The target is a DUF721 domain-containing protein from Campylobacterales, possibly a single domain of the full protein. The site is a highly charged patch of helices and loops with a few aromatic side chains, and the binder is an antibody Fv.

Target sequence: MLDVNNYKRYESPSLIEWKKISNEEQLNQVKLLSKKFDDKLEVIKVNNQAIEVNLFMNKNEVYDYLVSYESYIREQLGNFPIIVLLKDRADENKKRK

Starting binder: VH: QVQLQESGPGLVKPSETLSLTCTVSGFSVSDYKLHWVRQAPGKGLEWLGVIFEDGDTLYNTPFTSRLTISVDTSKNQFSLKLSSVTAADTAVYYCARPLDSGLDHWGQGTLVTVSS VL: EIVLTQSPDFQSVTPKEKVTITCRASQSVLPSLHWYQQKPDQSPKLLIKHATTLESGIPSRFSGSGSGTDFTLTINSLEAEDAATYYCQQTLFGPRTFGQGTKLEIK

The predicted pose of the binder on its target:
């Protein structure tokens, strides 16, 4: 029988500190950090390690863009696991100002 | 019709501050990211910086200590100031507006010469 | 900082021929690579966004392609009016840097 304590997930110090702030403040910080990145991305919400976005690009461009963005934002937040989720399927017709 | 137009002094003395204004029409400066780009005579394009809709800025690395981009929403204008200029800052200066990250509208450019 | 290196620096070309200009990035910039044309004494003009998307009003003889770090602008049948300097620009991350330019002249 596996011990319940053996299932506790390790959380880095930076992840622990990240989880202490509200989702609204997480969202504000992620929006600020995302200003260095291309305007093809809109940050919708953040819940700890999950970042939900809209992308404004062709489907064939989505993978490479997301790989670059996840790597960047993960590094900026403290190198803990991050997952970027699409809220909508890519909206190729919507243009960013 | 979208238009951008640079204005300012064409001659600036070394060590002084270069100051330019971009006047826009056909859109509001508060609705777009706004860029400055320059081109030394006979040389390539050099990106200087951008001001975001919320007033934050991002500058090209060599200019972080000398460059200020600002916006005046009441006049529908945005501006560039570059301090401590030298002859190396002689260039045509362009303001530009992006759509989908590409700079699809540019001013006509204004030559600024840094000379004694 | 992401550096873009164009090739060639200069090219003398004959009308109706195919012209290829390359842009190499120091790291991946896909899809955020754009191409501009600049004629003498004029402002730059956006030709292609996101490596492959032709801007409205740009002739279909212009096309873009590329992956990750290597990008190509192609003019399939050169016209005399295409004599200009061409620039790539990356906007993926950090300063929105330009390549050094490729000048095309008509022979």
């Amino acid at each position: 029988m596996l011990d319940v304590n053996n299932y506790k997930r390790y959380e880095s110090p930076s992840l622990i500190e990240w989880k202490k702030i509200s989702n609204e403040e997480q969202l504000n910080q992620v929006k600020l950090l995302s200003k260095k990145f291309d305007d093809k991305l809109e940050v919708i919400k953040v819940n700890n390690q999950a970042i939900e976005v809209n992308l404004f690009m062709n489907k064939n461009e989505v993978y490479d863009y997301l790989v670059s963005y996840e790597s960047y934002i993960r590094e900026q937040l403290g190198n803990f696991p991050i997952i970027v989720l699409l809220k909508d399927r890519a909206d190729e017709n919507k243009k960013r100002k | 019709q979208v238009q951008l137009q640079e204005s300012g002094p064409g001659l600036v003395k070394p060590s002084e501050t270069l100051s330019l204004t971009c006047t826009v029409s056909g859109f509001s400066v508060s609705d777009y990211k706004l860029h400055w780009v320059r081109q030394a005579p006979g040389k390539g394009l050099e990106w200087l910086g951008v001001i975001f809709e919320d007033g934050d800025t991002l500058y090209n690395t060599p200019f972080t200590s000398r460059l200020t981009i600002s916006v005046d929403t009441s006049k529908n204008q945005f501006s560039l100031k570059l301090s401590s200029v030298t002859a190396a800052d002689t260039a045509v200066y362009y303001c530009a507006r992006p759509l989908d990250s590409g700079l699809d509208h540019w001013g006509q450019g204004t030559l600024v010469t840094v000379s004694s | 900082e992401i550096v873009l290196t164009q090739s060639p620096d200069f090219q003398s070309v004959t009308p109706k021929e195919k012209v290829t200009i390359t842009c190499r990035a120091s790291q991946s910039v896909l899809p955020s690579l754009h191409w501009y044309q600049q004629k003498p004494d004029q402002s730059p003009k956006l030709l292609i966004k996101h490596a492959t998307t032709l801007e409205s009003g740009i002739p279909s003889r212009f096309s873009g392609s590329g992956s990750g770090t290597d990008f190509t602008l192609t003019i399939n049948s050169l016209e005399a009016e295409d004599a200009a300097t061409y620039y790539c620009q990356q906007t993926l991350f950090g300063p929105r840097t330009f390549g050094q330019g490729t000048k095309l002249e008509i022979k």

All structures here are models, and every effect on binding is computed from them, not measured. Numbering runs sequentially along each chain; binder residues are marked heavy or light, and the rest belong to the target.

The site centres on target K35 through K40, where a helix gives way to a loop. At the start, the heavy chain forms salt bridges with K35, D39 and K40 and also reaches a second loop, K95 through K97. The light chain hydrogen-bonds to D38 and covers F37, Y65 and Y72. Each variant is compared with the parent, meaning the best design so far.

Heavy P98H, in CDR-H3, is predicted to improve binding. The proline only grazes target K97, whereas the histidine lies against D39 and hydrogen-bonds to it. A compact polar ring probably suits the space beside that carboxylate. This variant becomes the parent.

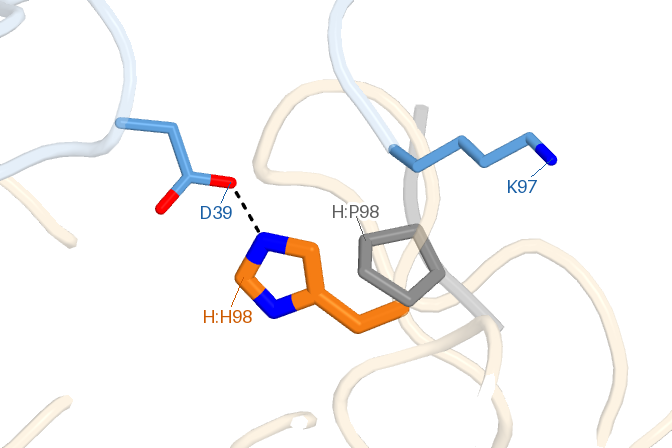
Heavy P98H, with the old side chain in gray, the new one in orange, and target D39 and K97 in blue. Only one of the repeated predictions is pictured each time, with dashes for its possible hydrogen bonds; the description keeps to bonds found in a majority of the models.

With heavy L99D installed, the Fv is expected to be a far poorer binder. This CDR-H3 leucine makes only glancing contact with target R96 and K97, and the variant cannot be placed reliably on the target. An acid might look attractive beside two basic residues, so the contacts do not explain the loss.

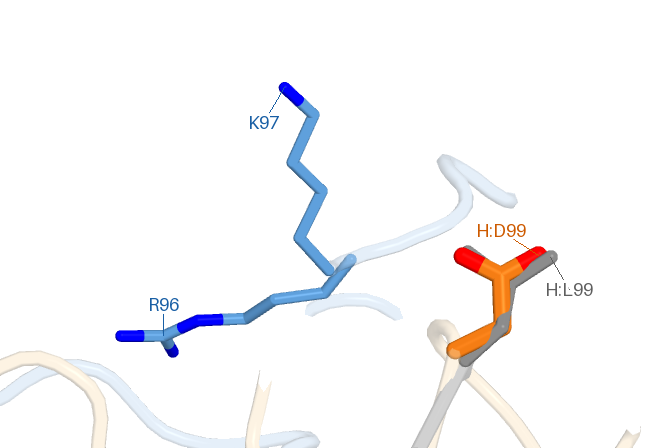
Heavy L99D laid onto the parent's pose, with target R96 and K97.

Predicted binding deteriorates sharply after heavy Y32E in CDR-H1. The tyrosine rests against target K97, and with glutamate no convincing complex emerges. I infer that the lysine benefits from a broad ring to lie along, which an opposite charge cannot replace.

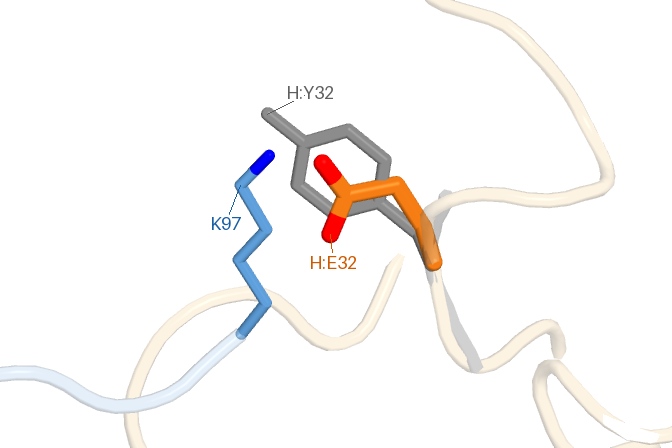
Heavy Y32E superimposed on the parent's pose, beside target K97.

Light S28A leaves predicted affinity about where it was. Serine and alanine alike just brush target S68, so this CDR-L1 hydroxyl seems to contribute little. The parent keeps its serine.

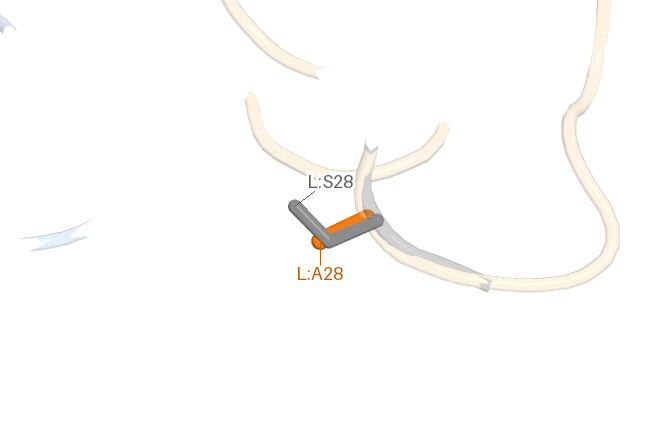
Light S28A, with no target residue near enough to be drawn.

Heavy S101G greatly reduces modelled binding. The CDR-H3 serine hydrogen-bonds to target D38 in the parent, while the glycine variant has no dependable bound arrangement. Losing the hydroxyl could be responsible, as could the extra freedom glycine gives the loop.

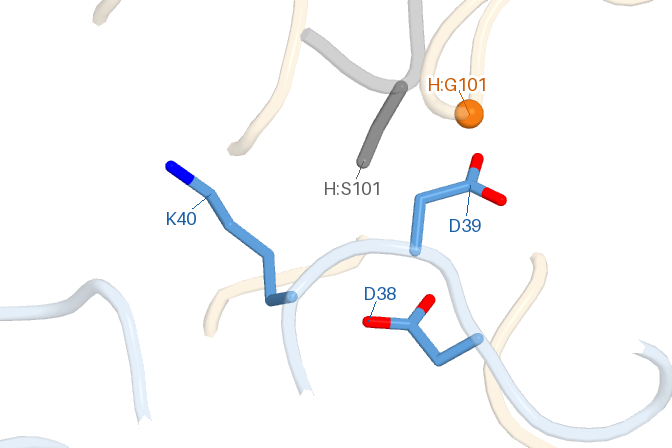
Heavy S101G near target D38, D39 and K40.

With heavy D31S in CDR-H1, the Fv is predicted to be an equivalent binder. Either side chain only skims target K97. The aspartate forms no salt bridge there, which may be why its charge is dispensable. The change is not carried forward.

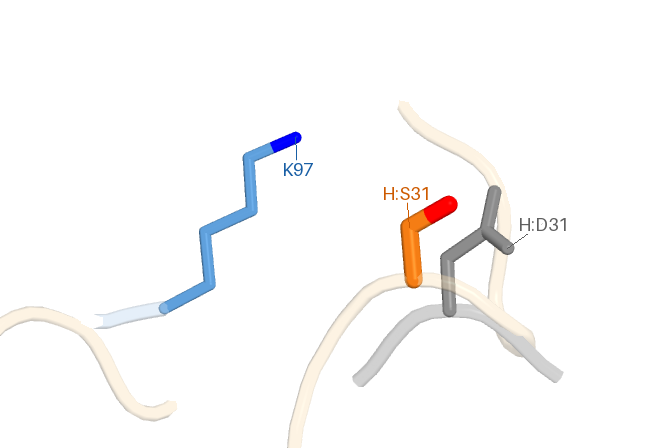
Heavy D31S beside target K97.

Computed binding falls steeply after heavy D100T. This CDR-H3 aspartate ties two target loops together: it forms a salt bridge with K40, sits against K95 and shares a backbone hydrogen bond with R96. The threonine variant's placement is uncertain, plausibly because a neutral, branched side chain cannot sustain the pairing with K40.

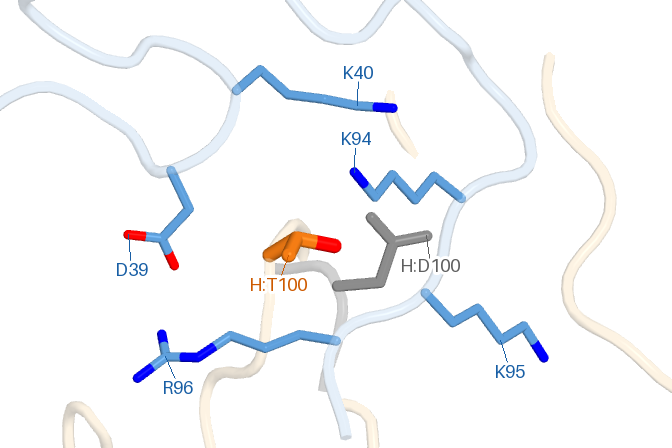
Heavy D100T among target D39, K40, K94, K95 and R96.

Heavy K33T severely weakens predicted affinity. In the parent, this CDR-H1 lysine lies along target D39 and hydrogen-bonds to the backbone of K97. Threonine yields no well-defined complex, and presumably lacks both the reach for that backbone and the charge to complement D39.

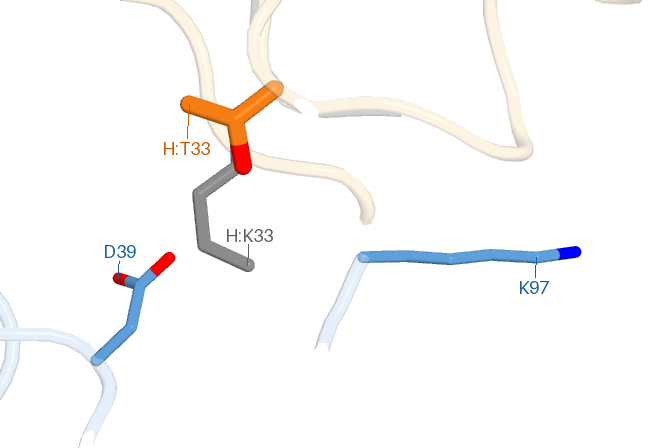
Heavy K33T laid onto the parent's pose, with target D39 and K97.

Light S32H, in CDR-L1, is predicted to reduce binding greatly. The serine fits closely against target D38 and hydrogen-bonds to it, but with histidine the binding geometry is unresolved. Histidine can donate a hydrogen bond too, so I suspect the difficulty is its bulk.

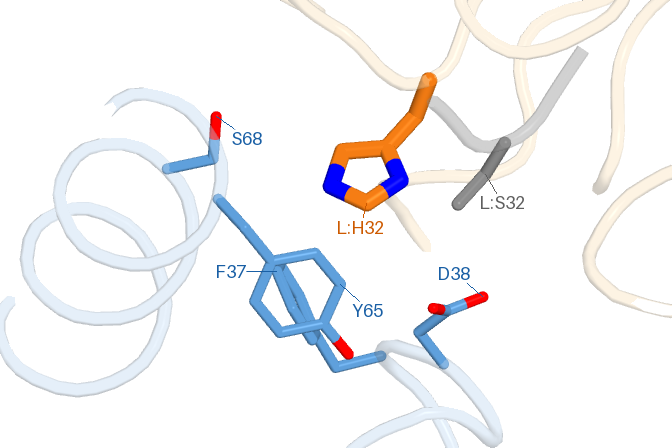
Light S32H with target F37, D38, Y65 and S68.

With light S32K, the Fv is again expected to be a much inferior binder. The serine's close contact with target D38 gives way to a model too uncertain to interpret. Lysine has the charge to complement an aspartate, so the result suggests that fit matters more than charge here.

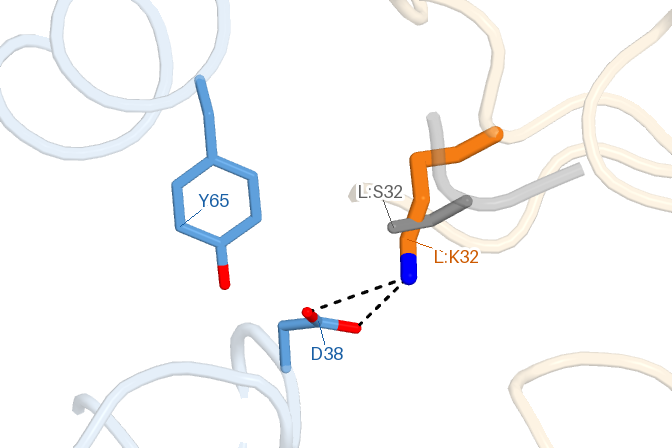
Light S32K near target D38 and Y65.

Modelled binding deteriorates badly after heavy S101D, and no reliable complex is found. The change swaps a hydrogen-bond partner of target D38 for a carboxylate, which D38 and D39 would probably repel. Taken with the glycine result, this argues for a small, neutral donor.

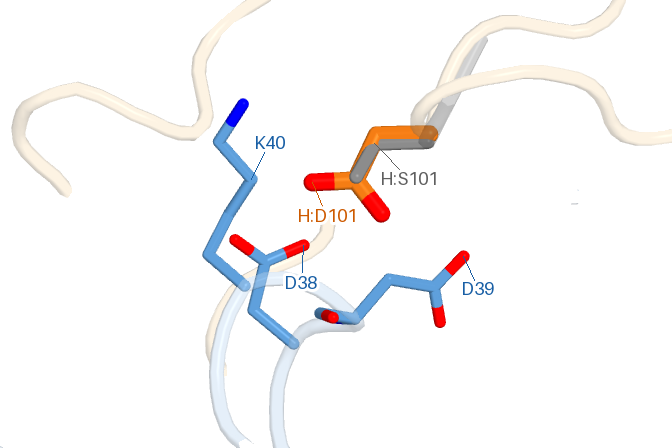
Heavy S101D superimposed on the parent's pose, with target D38, D39 and K40.

Heavy H98L weakens predicted affinity by a wide margin. The histidine both touches and hydrogen-bonds to target D39, while the leucine variant finds no settled position. Leucine offers similar bulk with no polar atoms in its side chain, likely a poor neighbour for a carboxylate.

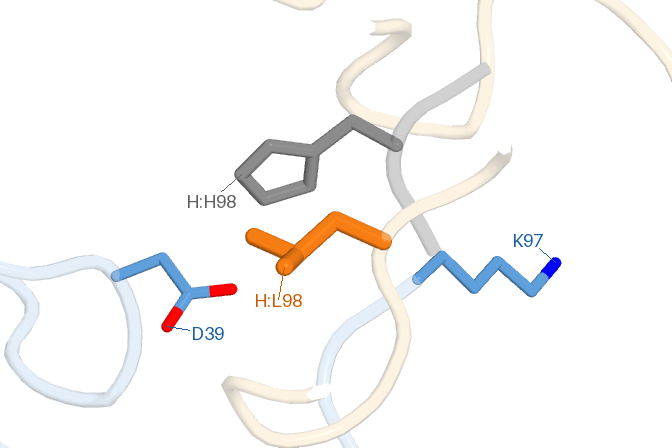
Heavy H98L with target D39 and K97.

Heavy H98G also cuts computed binding drastically. It removes the ring that meets target D39, and the resulting complex is too doubtful to read contacts from. Simply making room beside the aspartate appears to be no substitute for engaging it.

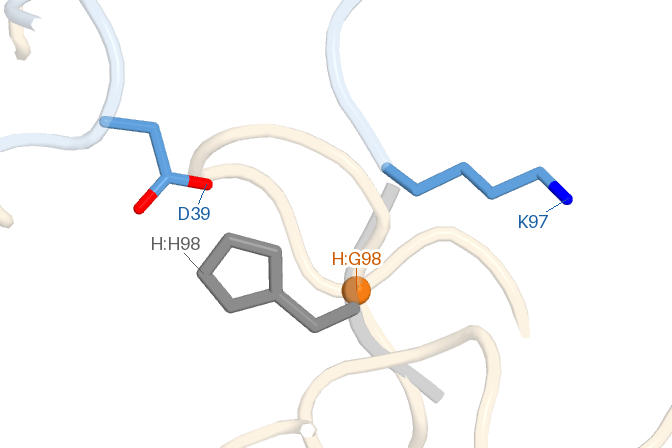
Heavy H98G laid onto the parent's pose, near target D39 and K97.

With heavy L58I in CDR-H2, the Fv is predicted to bind comparably. Both isomers rest against target K36, so this contact seems indifferent to where the side chain branches. Leucine stays in the parent.

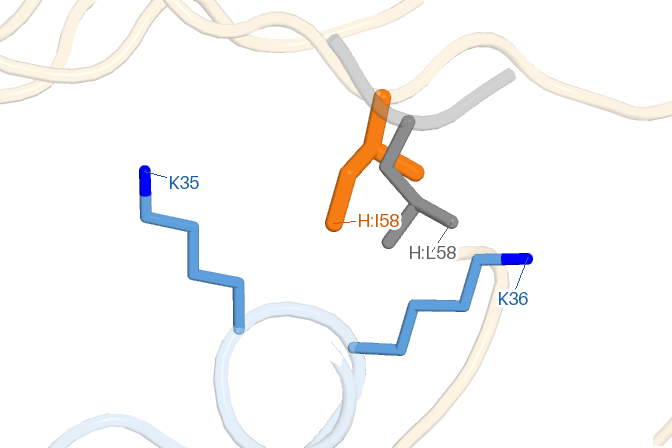
Heavy L58I beside target K35 and K36.

Predicted binding improves after light F93L in CDR-L3. Leucine keeps the phenylalanine's contacts with target F37 and Y72, and across the interface heavy L99 now settles against K97. The smaller hydrophobic side chain may let the whole Fv seat better, although the local contacts alone do not show why. This variant is the new parent.

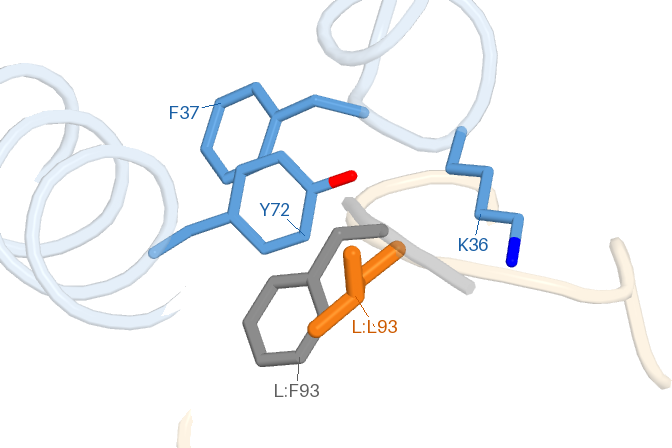
Light F93L with target K36, F37 and Y72.

Heavy D100N weakens modelled affinity. The aspartate's salt bridge to target K40, packing with K95 and backbone bond to R96 dwindle to marginal contacts with those residues and K97. Heavy K33 also loses its bond to the K97 backbone. Since asparagine nearly preserves the shape, this and the threonine variant point to the negative charge as the anchor.

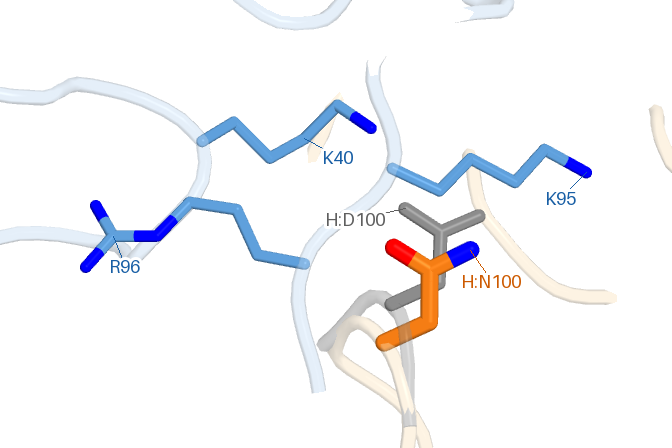
Heavy D100N near target K40, K95 and R96.

Light G94A, in CDR-L3, is predicted to improve binding over the parent. Alanine retains the backbone hydrogen bond to target K36 and adds packing against that residue. Meanwhile light R96 gives up its hydrogen bonds to the backbone of target K35, K36 and F37. The added methyl contact, perhaps with a stiffer loop, apparently outweighs that loss, and the change is carried forward.

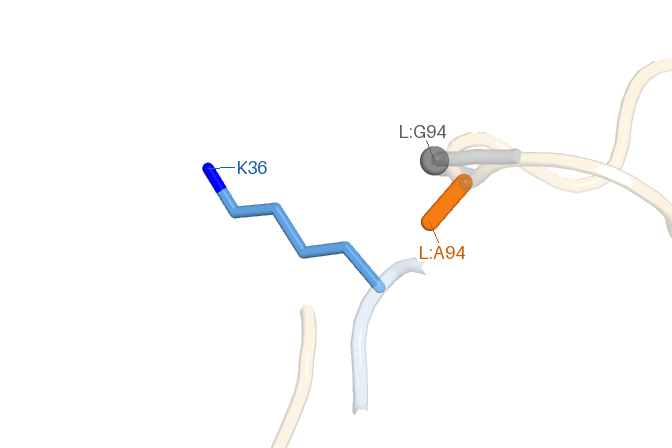
Light G94A beside target K36.

With heavy H98Y installed, the Fv is expected to be a poorer binder. Histidine hydrogen-bonds to target D39, while tyrosine bonds to both D38 and D39 and presses against the latter. Heavy K33 and heavy D56 gain packing with target D39 and K35 respectively, and light R96 recovers its bond to the K35 backbone. However, heavy Y32 and heavy L99 lose their packing with K97, and light T91 loses a hydrogen bond to D38. The larger ring seems to gain local contacts at the expense of the wider fit, and histidine stays.

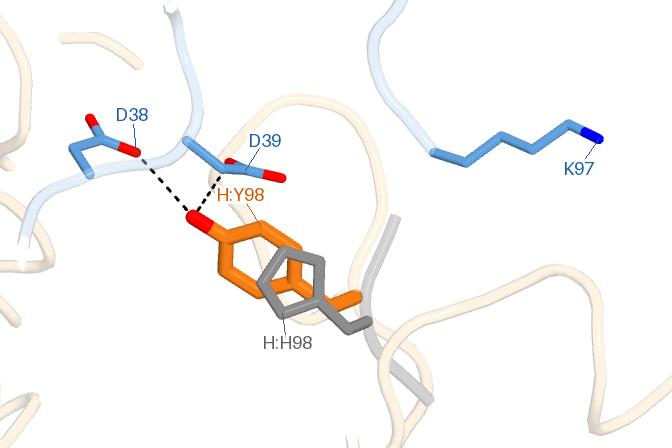
Heavy H98Y with target D38, D39 and K97.

The best design overall combines heavy P98H, light F93L and light G94A. It is predicted to bind far better than the start, and its interface is modelled with confidence.

Final binder: VH: QVQLQESGPGLVKPSETLSLTCTVSGFSVSDYKLHWVRQAPGKGLEWLGVIFEDGDTLYNTPFTSRLTISVDTSKNQFSLKLSSVTAADTAVYYCARHLDSGLDHWGQGTLVTVSS VL: EIVLTQSPDFQSVTPKEKVTITCRASQSVLPSLHWYQQKPDQSPKLLIKHATTLESGIPSRFSGSGSGTDFTLTINSLEAEDAATYYCQQTLLAPRTFGQGTKLEIK

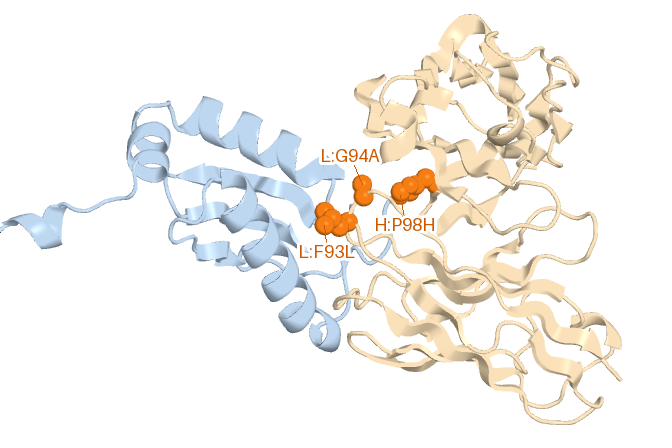
The whole final complex, with the target in pale blue, the binder in pale orange and the side chains that differ from the start as orange spheres.

What the predictions favor at this site is a set of closely fitted polar partners around target D38 and D39. That means histidine at heavy 98 and serine at heavy 101, both bonded to D39 in the final model, and serine at light 32 facing D38. On the basic side they favor aspartate at heavy 100 for K40, with tyrosine at heavy 32 and leucine at heavy 99 to support K97. Lysine is preferred to threonine at heavy 33, though its contacts vary between models. In CDR-L3, modest hydrophobic groups do best: leucine at light 93 against target F37 and Y72, and alanine at light 94 against K36. Light 28, heavy 31 and heavy 58 tolerate the mild changes tried.

The predictions argue against enlarging light 32, neutralizing heavy 100, removing the polar side chain at heavy 98 or heavy 101, putting a larger ring at heavy 98, or placing an acid at heavy 101. They also discourage trading the packing residues at heavy 32 and heavy 99 for acids merely because a target lysine is nearby.